# Fitting a nanobody to a CARD domain-containing protein

A surface that mixes oily and charged groups poses a double problem: a binder must cover the former without burying the latter unpaired. The site considered here, on a CARD domain-containing protein from the frog *Eleutherodactylus coqui*, was such a surface. Aromatic and aliphatic side chains lay among acidic and basic ones, spread over helices, a loop and the C-terminal tail.

The target sequence, possibly one domain of the protein, was: MISYCFLFIFTEKMQDLASATQRLSLREVSCGLSQHHSNHFLDIHLGDLTRLITMVAPVLDDLLPQKLISHEQYHNVHKEKSTEKQMRALYDCTSCLRDVDKDKVIKALRRHNPSSRIWELDSL

The starting nanobody was: DVQLVESGGGLVQPGGSLRLSCAASESIYNVYALAWYRQGPGEQRELVAVIRKFAPTKYADSVKGRFTISRDNAKNMVYLLMSNLRPEDTAVYYCNRGRRGPWGQGTQVTVSS

Backbone model:
């Protein structure tokens, strides 16, 4: 599924005739490739999150008012048939966010999944 | 690669207090776990405290209630406030991220009258 970050940028009002299409292409590729270069908890621990997070729907209810996801993204995540697929869809929606906004996603995940073992995997 | 430099050690009397500092060479904003370890003479390095961005702090049982770990992301600093120090707290203290090296020089804490 193409990232909604890409679609949002495509519909924005920034105009540079020479690079508009190239910028959208580069951002889509950059965003996908930068997943491996981001050191954010959300990016590093996606595999653990998909296994250990059991409550995604109430997380979406936190994120929507903060404008961290769109209404379309909310629906696309919510429609998934399993929490594992919901968590992956949520990642696709949030993978291009700034690190400070990814922090808000993790805080919402912790709020609605406080007893998850994911929060203990960082033990040294 | 983040380099971590320990400082603030010294000689202190039993019951005294000391604050150790750990300066990072670059932003620690996305470093979600930072820890203090210590190694006494002839002993293995042991975890003292860990501060985690998205999980509760943890302390070794031997230091609970006496030591406080904290972080200042704006200054790229990690601190260990040690109170009510005992001779058995004598060690070289190290700051590290995650479960891997490399280790810095450490800072010596000596608790003696």
């Amino acid at each position: 599924m193409i990232s909604y970050c890409f679609l949002f940028i495509f519909t924005e009002k920034m105009q540079d005739l020479a690079s508009a299409t190239q910028r959208l292409s580069l951002r889509e590729v950059s965003c996908g490739l930068s997943q491996h270069h981001s050191n954010h908890f959300l990016d590093i621990h996606l595999g653990d999150l998909t296994r250990l997070i059991t409550m995604v729907a109430p997380v979406l209810d936190d994120l929507l008012p903060q404008k961290l996801i769109s209404h379309e993204q909310y629906h696309n995540v919510h429609k998934e048939k399993s929490t594992e697929k919901q968590m992956r869809a949520l990642y696709d929606c949030t993978s291009c966010l700034r690190d400070v906004d990814k922090d808000k996603v993790i805080k919402a995940l912790r709020r609605h999944n406080p007893s998850s073992r994911i929060w203990e995997l960082d033990s040294l | 690669d983040v380099q971590l430099v320990e400082s603030g050690g010294g000689l202190v009397q039993p019951g005294g207090s000391l604050r150790l500092s750990c300066a990072a060479s670059e932003s620690i904003y996305n470093v979600y776990a930072l820890a203090w370890y210590r190694q006494g003479p002839g002993e293995q390095r042991e975890l003292v405290a860990v501060i985690r961005k998205f999980a509760p702090t943890k302390y070794a049982d031997s230091v609970k209630g006496r030591f406080t770990i904290s972080r200042d992301n704006a200054k790229n600093m990690v601190y260990l406030l040690m109170s009510n120090l005992r001779p058995e707290d004598t060690a070289v203290y190290y700051c590290n991220r995650g479960r891997r090296g490399p280790w810095g020089q450490g800072t010596q804490v000596t608790v003696s009258s």

Every structure and every judgment about binding below came from computation, not experiment. Residues are numbered sequentially along each chain, not by an antibody scheme. All changes were in the binder, and each variant was made from the current lead, the best design so far, which at first was the starting nanobody.

## Tyr32→Arg/Val50→Leu/Lys58→Arg

Relative to the starting design, these changes weakened the predicted association with the target. Tyr32 in CDR1 had rested against target Phe41, while in CDR2 Val50 had touched target Leu124 and Lys58 had formed a salt bridge with target Glu120. The variant could not be placed reliably. Putting a charge beside a phenyl ring may have been costly, but the two conservative changes could also have contributed.

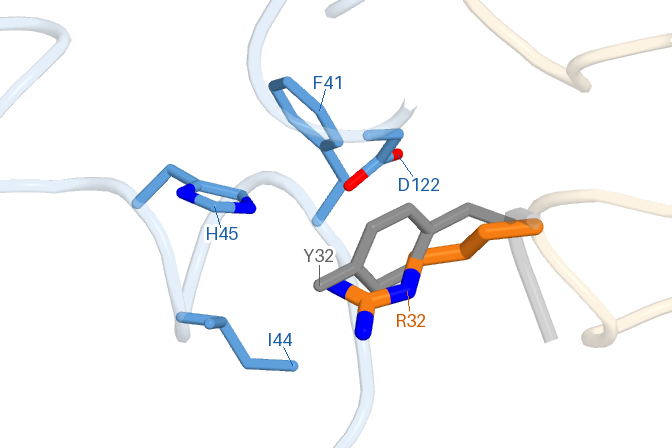
Tyr32→Arg near target Phe41, Ile44, His45 and Asp122, with the old side chain gray, the new one orange and target residues blue. In every panel, a dashed line is a polar contact in that particular model; only those that persist from model to model count as bonds in the text.

## Tyr29→Asn

This CDR1 change was predicted to make the nanobody bind worse. Tyr29 had lain against target Val100 and Asp103 and hydrogen-bonded to the latter. Asparagine can also form hydrogen bonds but probably lacked the reach and surface, and no dependable complex emerged.

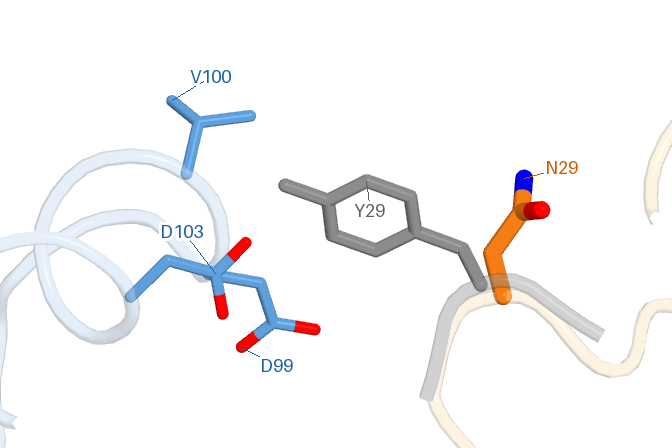
Tyr29→Asn beside target Asp99, Val100 and Asp103.

## Ala55→Tyr/Gly98→Tyr/Arg99→Gln

Next to the current lead, this variant bound worse in the model. Ala55 in CDR2 had sat against target Trp119; in CDR3, Gly98 had grazed target Leu124 and Arg99 had leaned on it. Two large rings in place of very small residues may have crowded the interface, although the uncertain pose left the cause open.

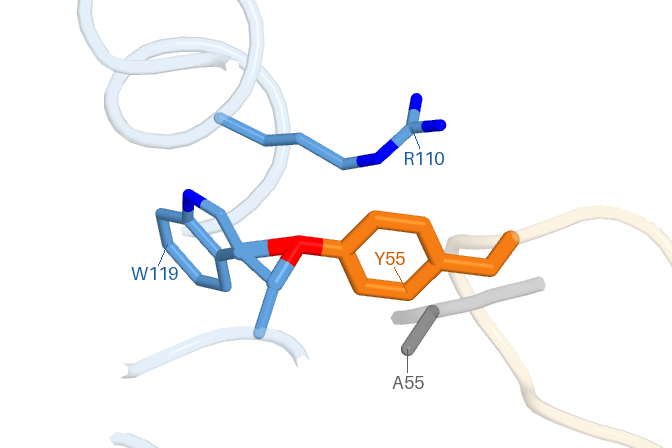
Ala55→Tyr near target Arg110 and Trp119.

## Tyr29→Gln/Asn30→Leu/Phe54→Glu

Together these changes weakened the computed association, leaving no well-defined complex. Besides removing the Tyr29 ring, they eliminated the amide of Asn30, which had hydrogen-bonded to target Asp99. In CDR2, Phe54 had nestled among target Phe41, Asp103, Ile106 and Trp119. Glutamate seemed ill suited to that largely nonpolar pocket with an acid at its edge, but its effect was not isolated.

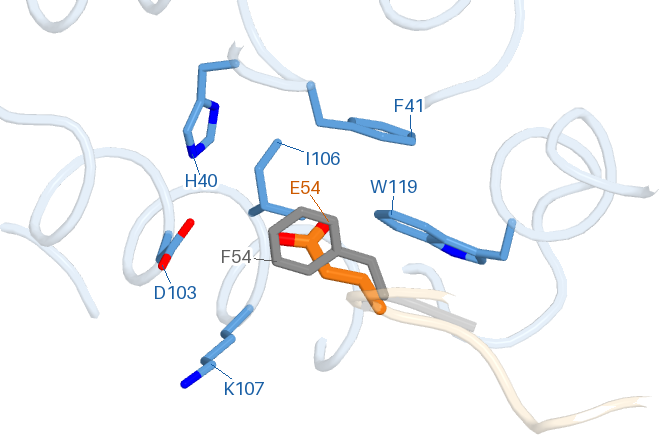
Phe54→Glu, laid onto the earlier pose, among target His40, Phe41, Asp103, Ile106, Lys107 and Trp119.

## Tyr29→Trp

Tryptophan here was expected to make the nanobody a poorer binder, and its placement on the target was unresolved. Since both a smaller polar residue and a larger aromatic had fallen short, tyrosine's particular pairing of a ring with a hydroxyl for target Asp103 probably mattered.

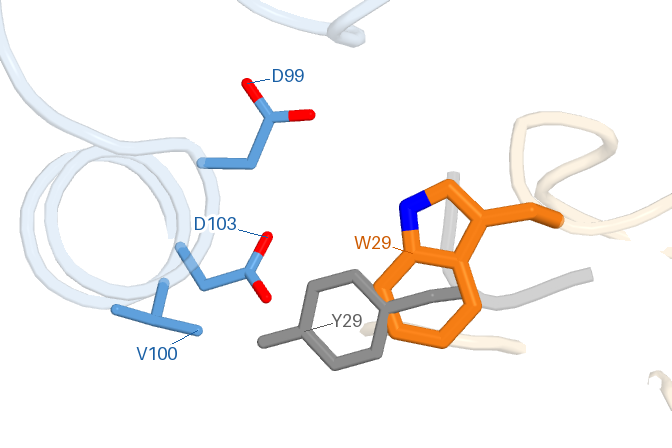
Tyr29→Trp beside target Asp99, Val100 and Asp103.

## Pro56→Asp

The Pro56→Asp variant was predicted to bind worse than the current lead and had no trustworthy pose. Pro56 had only brushed target Arg110, so the contacts offered little explanation. Proline restricts the backbone and may have helped to shape CDR2.

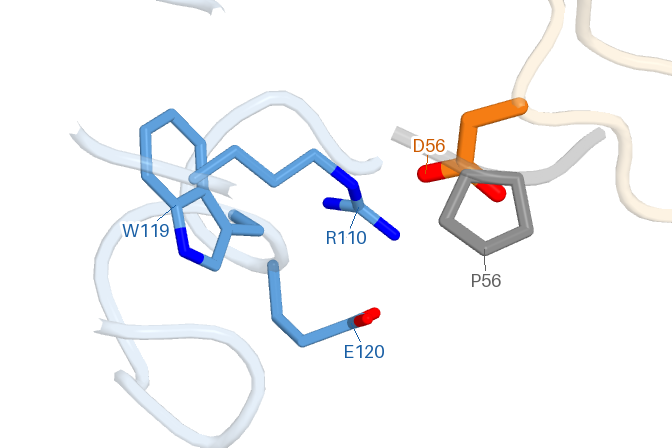
Pro56→Asp, laid onto the earlier pose, near target Arg110, Trp119 and Glu120.

## Arg52→Gly

This CDR2 change weakened the modelled association. Arg52 had formed a salt bridge with target Glu120 and a hydrogen bond with target Ser123. Glycine has no side chain to do either and may also have loosened the loop; the complex became poorly defined.

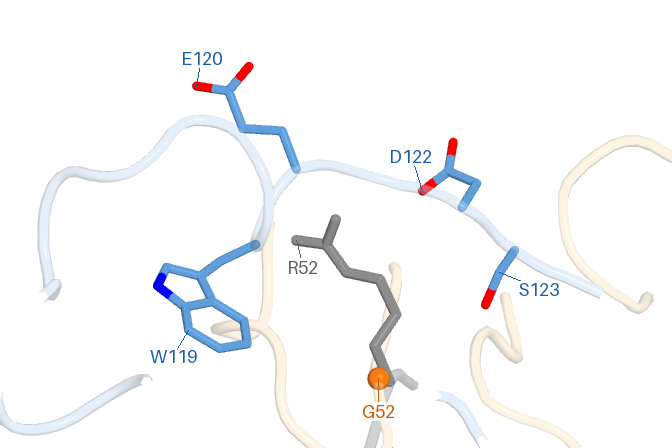
Arg52→Gly near target Trp119, Glu120, Asp122 and Ser123.

## Phe54→Met

Methionine made the nanobody bind worse in the prediction, with no settled orientation. Although hydrophobic, its flexible chain presumably could not replace a flat, rigid ring in the pocket lined by target Phe41, Ile106 and Trp119.

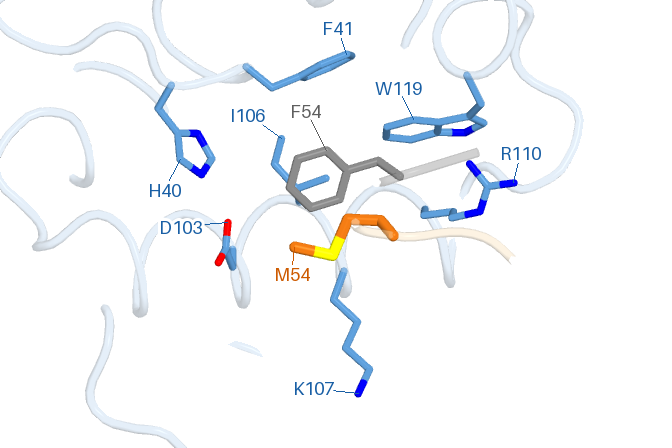
Phe54→Met among target His40, Phe41, Asp103, Ile106, Lys107, Arg110 and Trp119.

## Ala35→Ile

This CDR1 variant was predicted to bind better and became the current lead. Ala35 had contacted target Leu124, whereas Ile35 made only glancing contact with target Asp122. Elsewhere, binder Asn30 gained packing against target Asn39 and His40, and binder Ala33 against Asp122. Binder Tyr29 lost its packing on Val100 and Asp103, and framework Leu47 lost Leu124. The benefit therefore seemed to come from a resettling of the interface more than from isoleucine's own contacts.

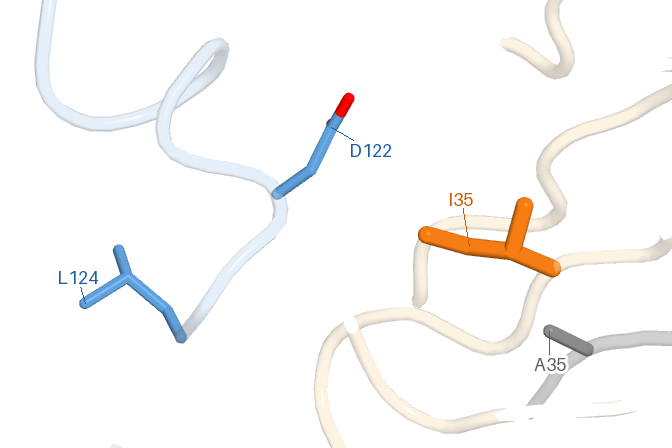
Ala35→Ile near target Asp122 and Leu124.

## Phe54→Trp

Relative to the new lead, this change weakened the predicted association. Trp54 retained the contacts with target Phe41, Asp103 and Ile106 and the main-chain hydrogen bond to target Arg110. It reached target His40 but lost Trp119, suggesting that the larger ring sat less well in the pocket in this background.

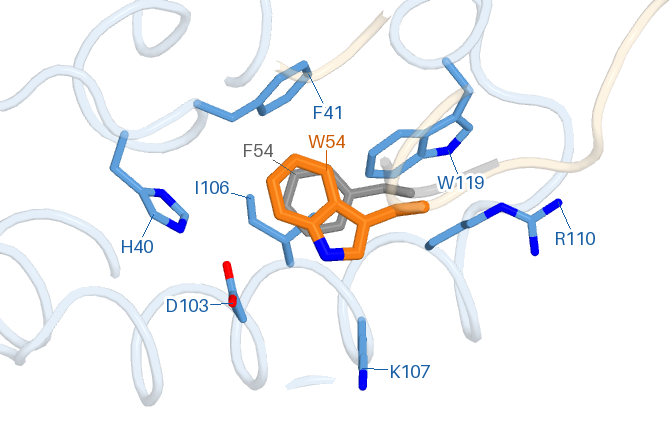
Phe54→Trp among target His40, Phe41, Asp103, Ile106, Lys107, Arg110 and Trp119.

## Tyr29→Arg/Asn30→Ser/Lys53→Ser

These changes made the nanobody bind far worse in the model, and no reliable complex remained. Tyr29 had hydrogen-bonded to target Asp103, Asn30 to target Asp99, and Lys53 in CDR2 had formed a salt bridge with Asp103. The partners of this acidic patch were thus replaced all at once, and the new arginine apparently did not compensate.

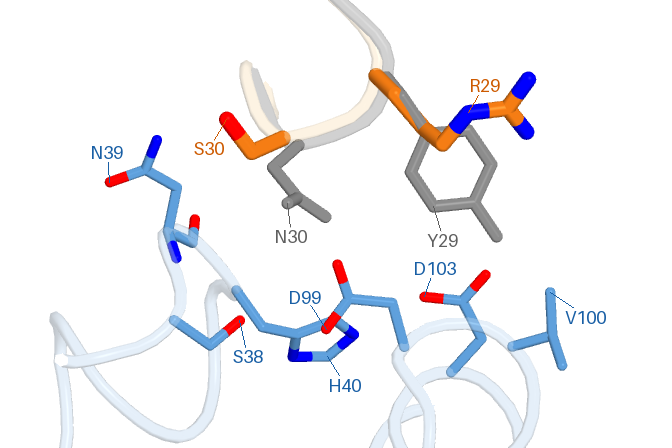
Asn30→Ser and Tyr29→Arg, laid onto the earlier pose, near target Ser38, Asn39, His40, Asp99, Val100 and Asp103.

## Tyr32→Asn/Arg52→Tyr/Phe54→Trp

Next to the current lead, this variant was computed to bind far better, and all three changes were carried forward. Tyr32 had contacted target Phe41, Trp119 and Leu124 and hydrogen-bonded to the Trp119 backbone. The smaller Asn32 kept Phe41 and that hydrogen bond, and added a bond to the backbone of target Leu121, a role well suited to an amide.

Tyr52 gave up arginine's salt bridge with target Glu120 and hydrogen bond to the Trp119 backbone. Instead it lay against Glu120 and Ser123 and hydrogen-bonded to the serine. Trp54 now kept all the contacts of phenylalanine, including Trp119, and added target Lys107, while binder Ala55 regained contact with Trp119.

Because Phe54→Trp alone had been unfavorable, the gain depended on one or both of its companions. Shrinking residue 32 may have made room for the indole, but no variant tested this separately.

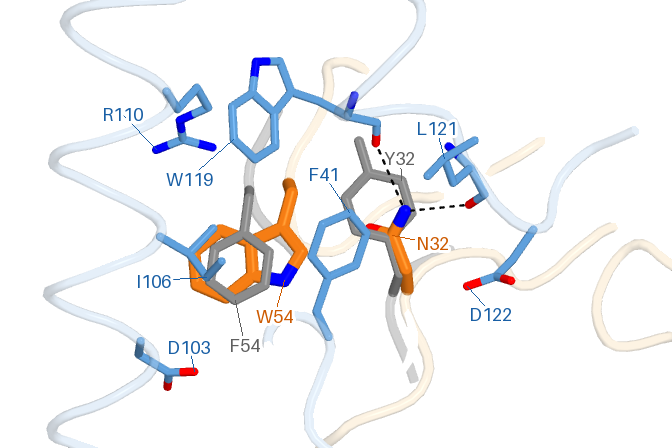
Phe54→Trp and Tyr32→Asn with target Phe41, Asp103, Ile106, Arg110, Trp119, Leu121 and Asp122.

## Ile35→Tyr/Val50→Phe/Tyr52→Phe

This combination greatly weakened the predicted association and left the pose undetermined. Ile35 had by then come to rest against target Ser123, and Val50 had no persistent target contact. Larger rings at both positions may have crowded the target's tail, while Phe52 lacked the hydroxyl available for bonding to Ser123. These effects could not be separated.

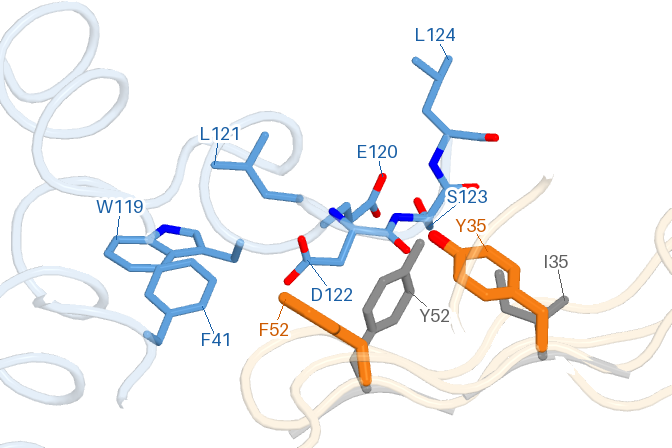
Tyr52→Phe and Ile35→Tyr, laid onto the earlier pose, near target Phe41 and the stretch from Trp119 to Leu124.

## Lys53→Asn

This single change was predicted to make the nanobody bind far worse. Lys53 had paired with target Asp103, and the short, neutral asparagine could not form that salt bridge. The loss of any convincing pose suggested that the pair anchored the interface.

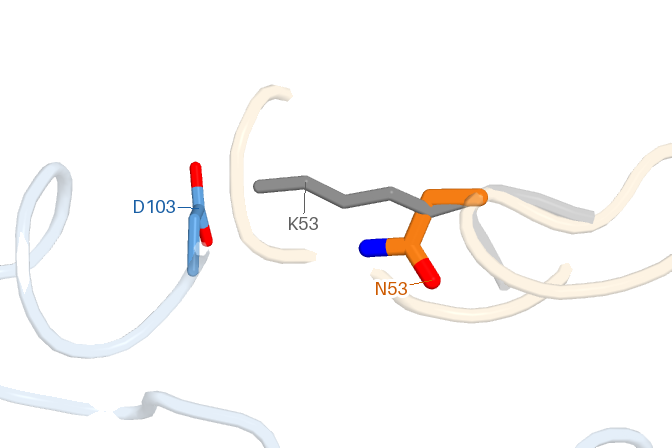
Lys53→Asn, laid onto the earlier pose, beside target Asp103.

## Ala33→Arg

The Ala33→Arg variant bound better in the model and became the current lead. Ala33 in CDR1 had touched target Asp122 and Ser123. Arg33 lost the serine contact but stayed against Asp122 and formed a salt bridge with it. Giving this carboxylate a positive partner was the likely source of the gain.

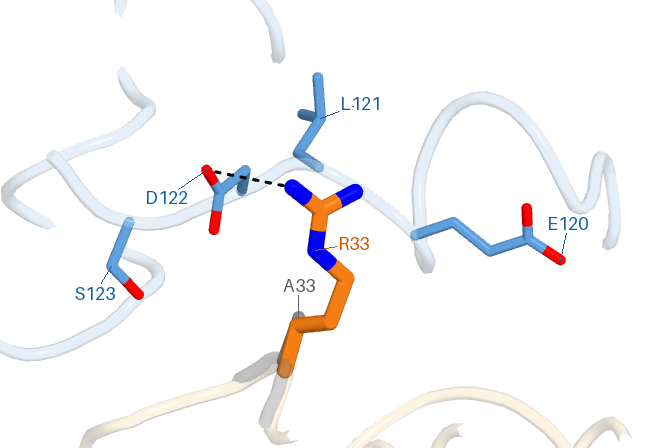
Ala33→Arg beside target Glu120, Leu121, Asp122 and Ser123.

## Arg99→Lys

This change left the predicted association about the same, and the current lead was retained. Arg99 had leaned on target Leu124, whereas Lys99 made no lasting contact. That CDR3 contact therefore appeared to contribute little.

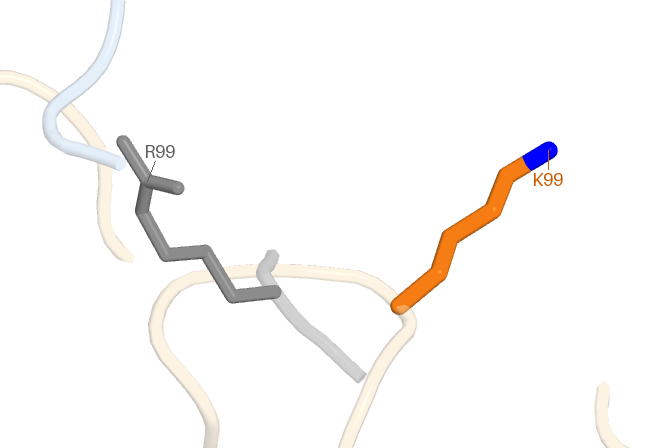
Arg99→Lys, with the old binder laid onto the new pose and no target residue close enough to be drawn.

## Arg33→Tyr/Trp54→Tyr/Arg99→Asn

These changes were expected to make the nanobody bind far worse, and it could no longer be positioned with confidence. They removed the salt bridge to target Asp122, put a smaller, hydroxyl-bearing ring in the pocket and shortened the side chain beside target Leu124. The first two were the likelier causes, though none was tested alone.

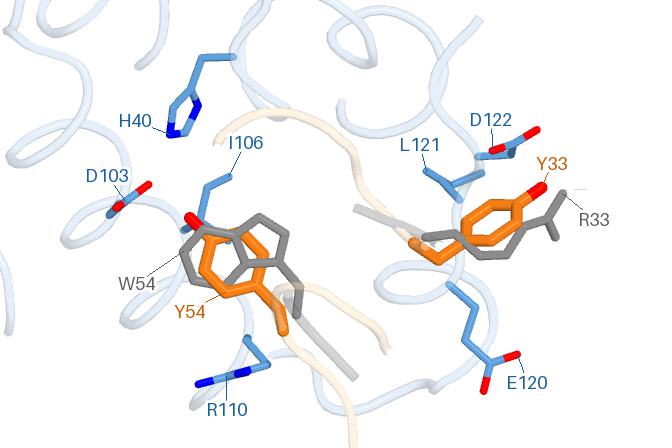
Trp54→Tyr and Arg33→Tyr, laid onto the earlier pose, near target His40, Asp103, Ile106, Arg110, Glu120, Leu121 and Asp122.

## Tyr52→Ala

Next to the current lead, this variant was predicted to bind far worse. Tyr52 had lain against target Glu120; Ala52 made no stable contact, and binder Ala55 also lost its hold on target Trp119. As with the earlier glycine, the result suggested that position 52 needed a large side chain, perhaps partly to seat the rest of CDR2.

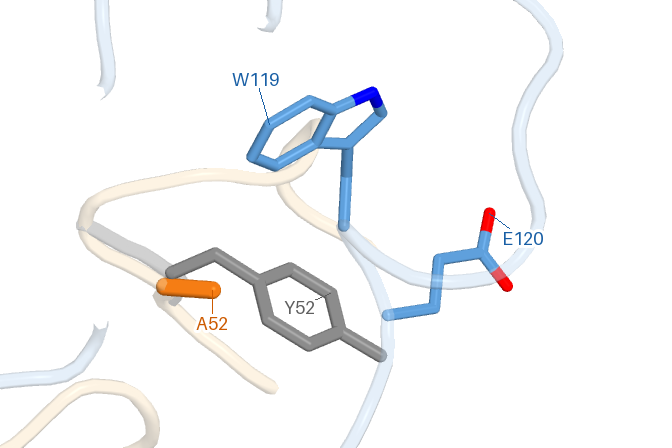
Tyr52→Ala near target Trp119 and Glu120.

## The resulting design and what the target favors

The best design carried Tyr32→Asn/Ala33→Arg/Ala35→Ile/Arg52→Tyr/Phe54→Trp. It was predicted to bind far better than the starting nanobody, through a confidently modelled interface.

Its sequence was: DVQLVESGGGLVQPGGSLRLSCAASESIYNVNRLIWYRQGPGEQRELVAVIYKWAPTKYADSVKGRFTISRDNAKNMVYLLMSNLRPEDTAVYYCNRGRRGPWGQGTQVTVSS

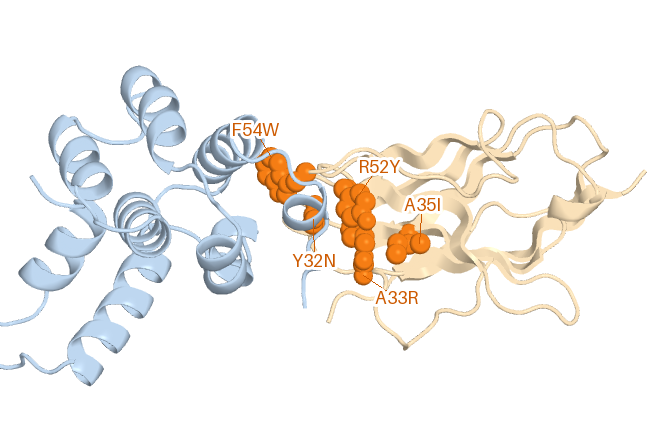
The whole final complex, with the target pale blue, the binder pale orange and side chains that differ from the start shown as orange spheres.

The predictions favored an interface carried by CDR1 and CDR2, with a large aromatic at binder position 54 filling the pocket formed by target Phe41, Ile106 and Trp119. Tryptophan served there in the company of Asn32, which bonded to the target backbone, and Tyr52, which covered target Glu120. Without them, phenylalanine was preferred.

Around this core, the models favored partners for the target's acids: binder Lys53 and Tyr29 for Asp103, and Arg33 for Asp122. Binder Asn30 and Lys58 also paired with Asp99 and Glu120, though neither was tested alone. Isoleucine was preferred to alanine at binder position 35, apparently indirectly, while position 99 accepted either arginine or lysine.

The predictions argued against removing the charge at binder position 53, stripping the side chain from 52, putting methionine at 54, exchanging Tyr29 for asparagine or tryptophan, and replacing Pro56 with aspartate. Adding bulky rings at 35 and 50, or at 55 and 98, was also disfavored, although only in combination with other changes.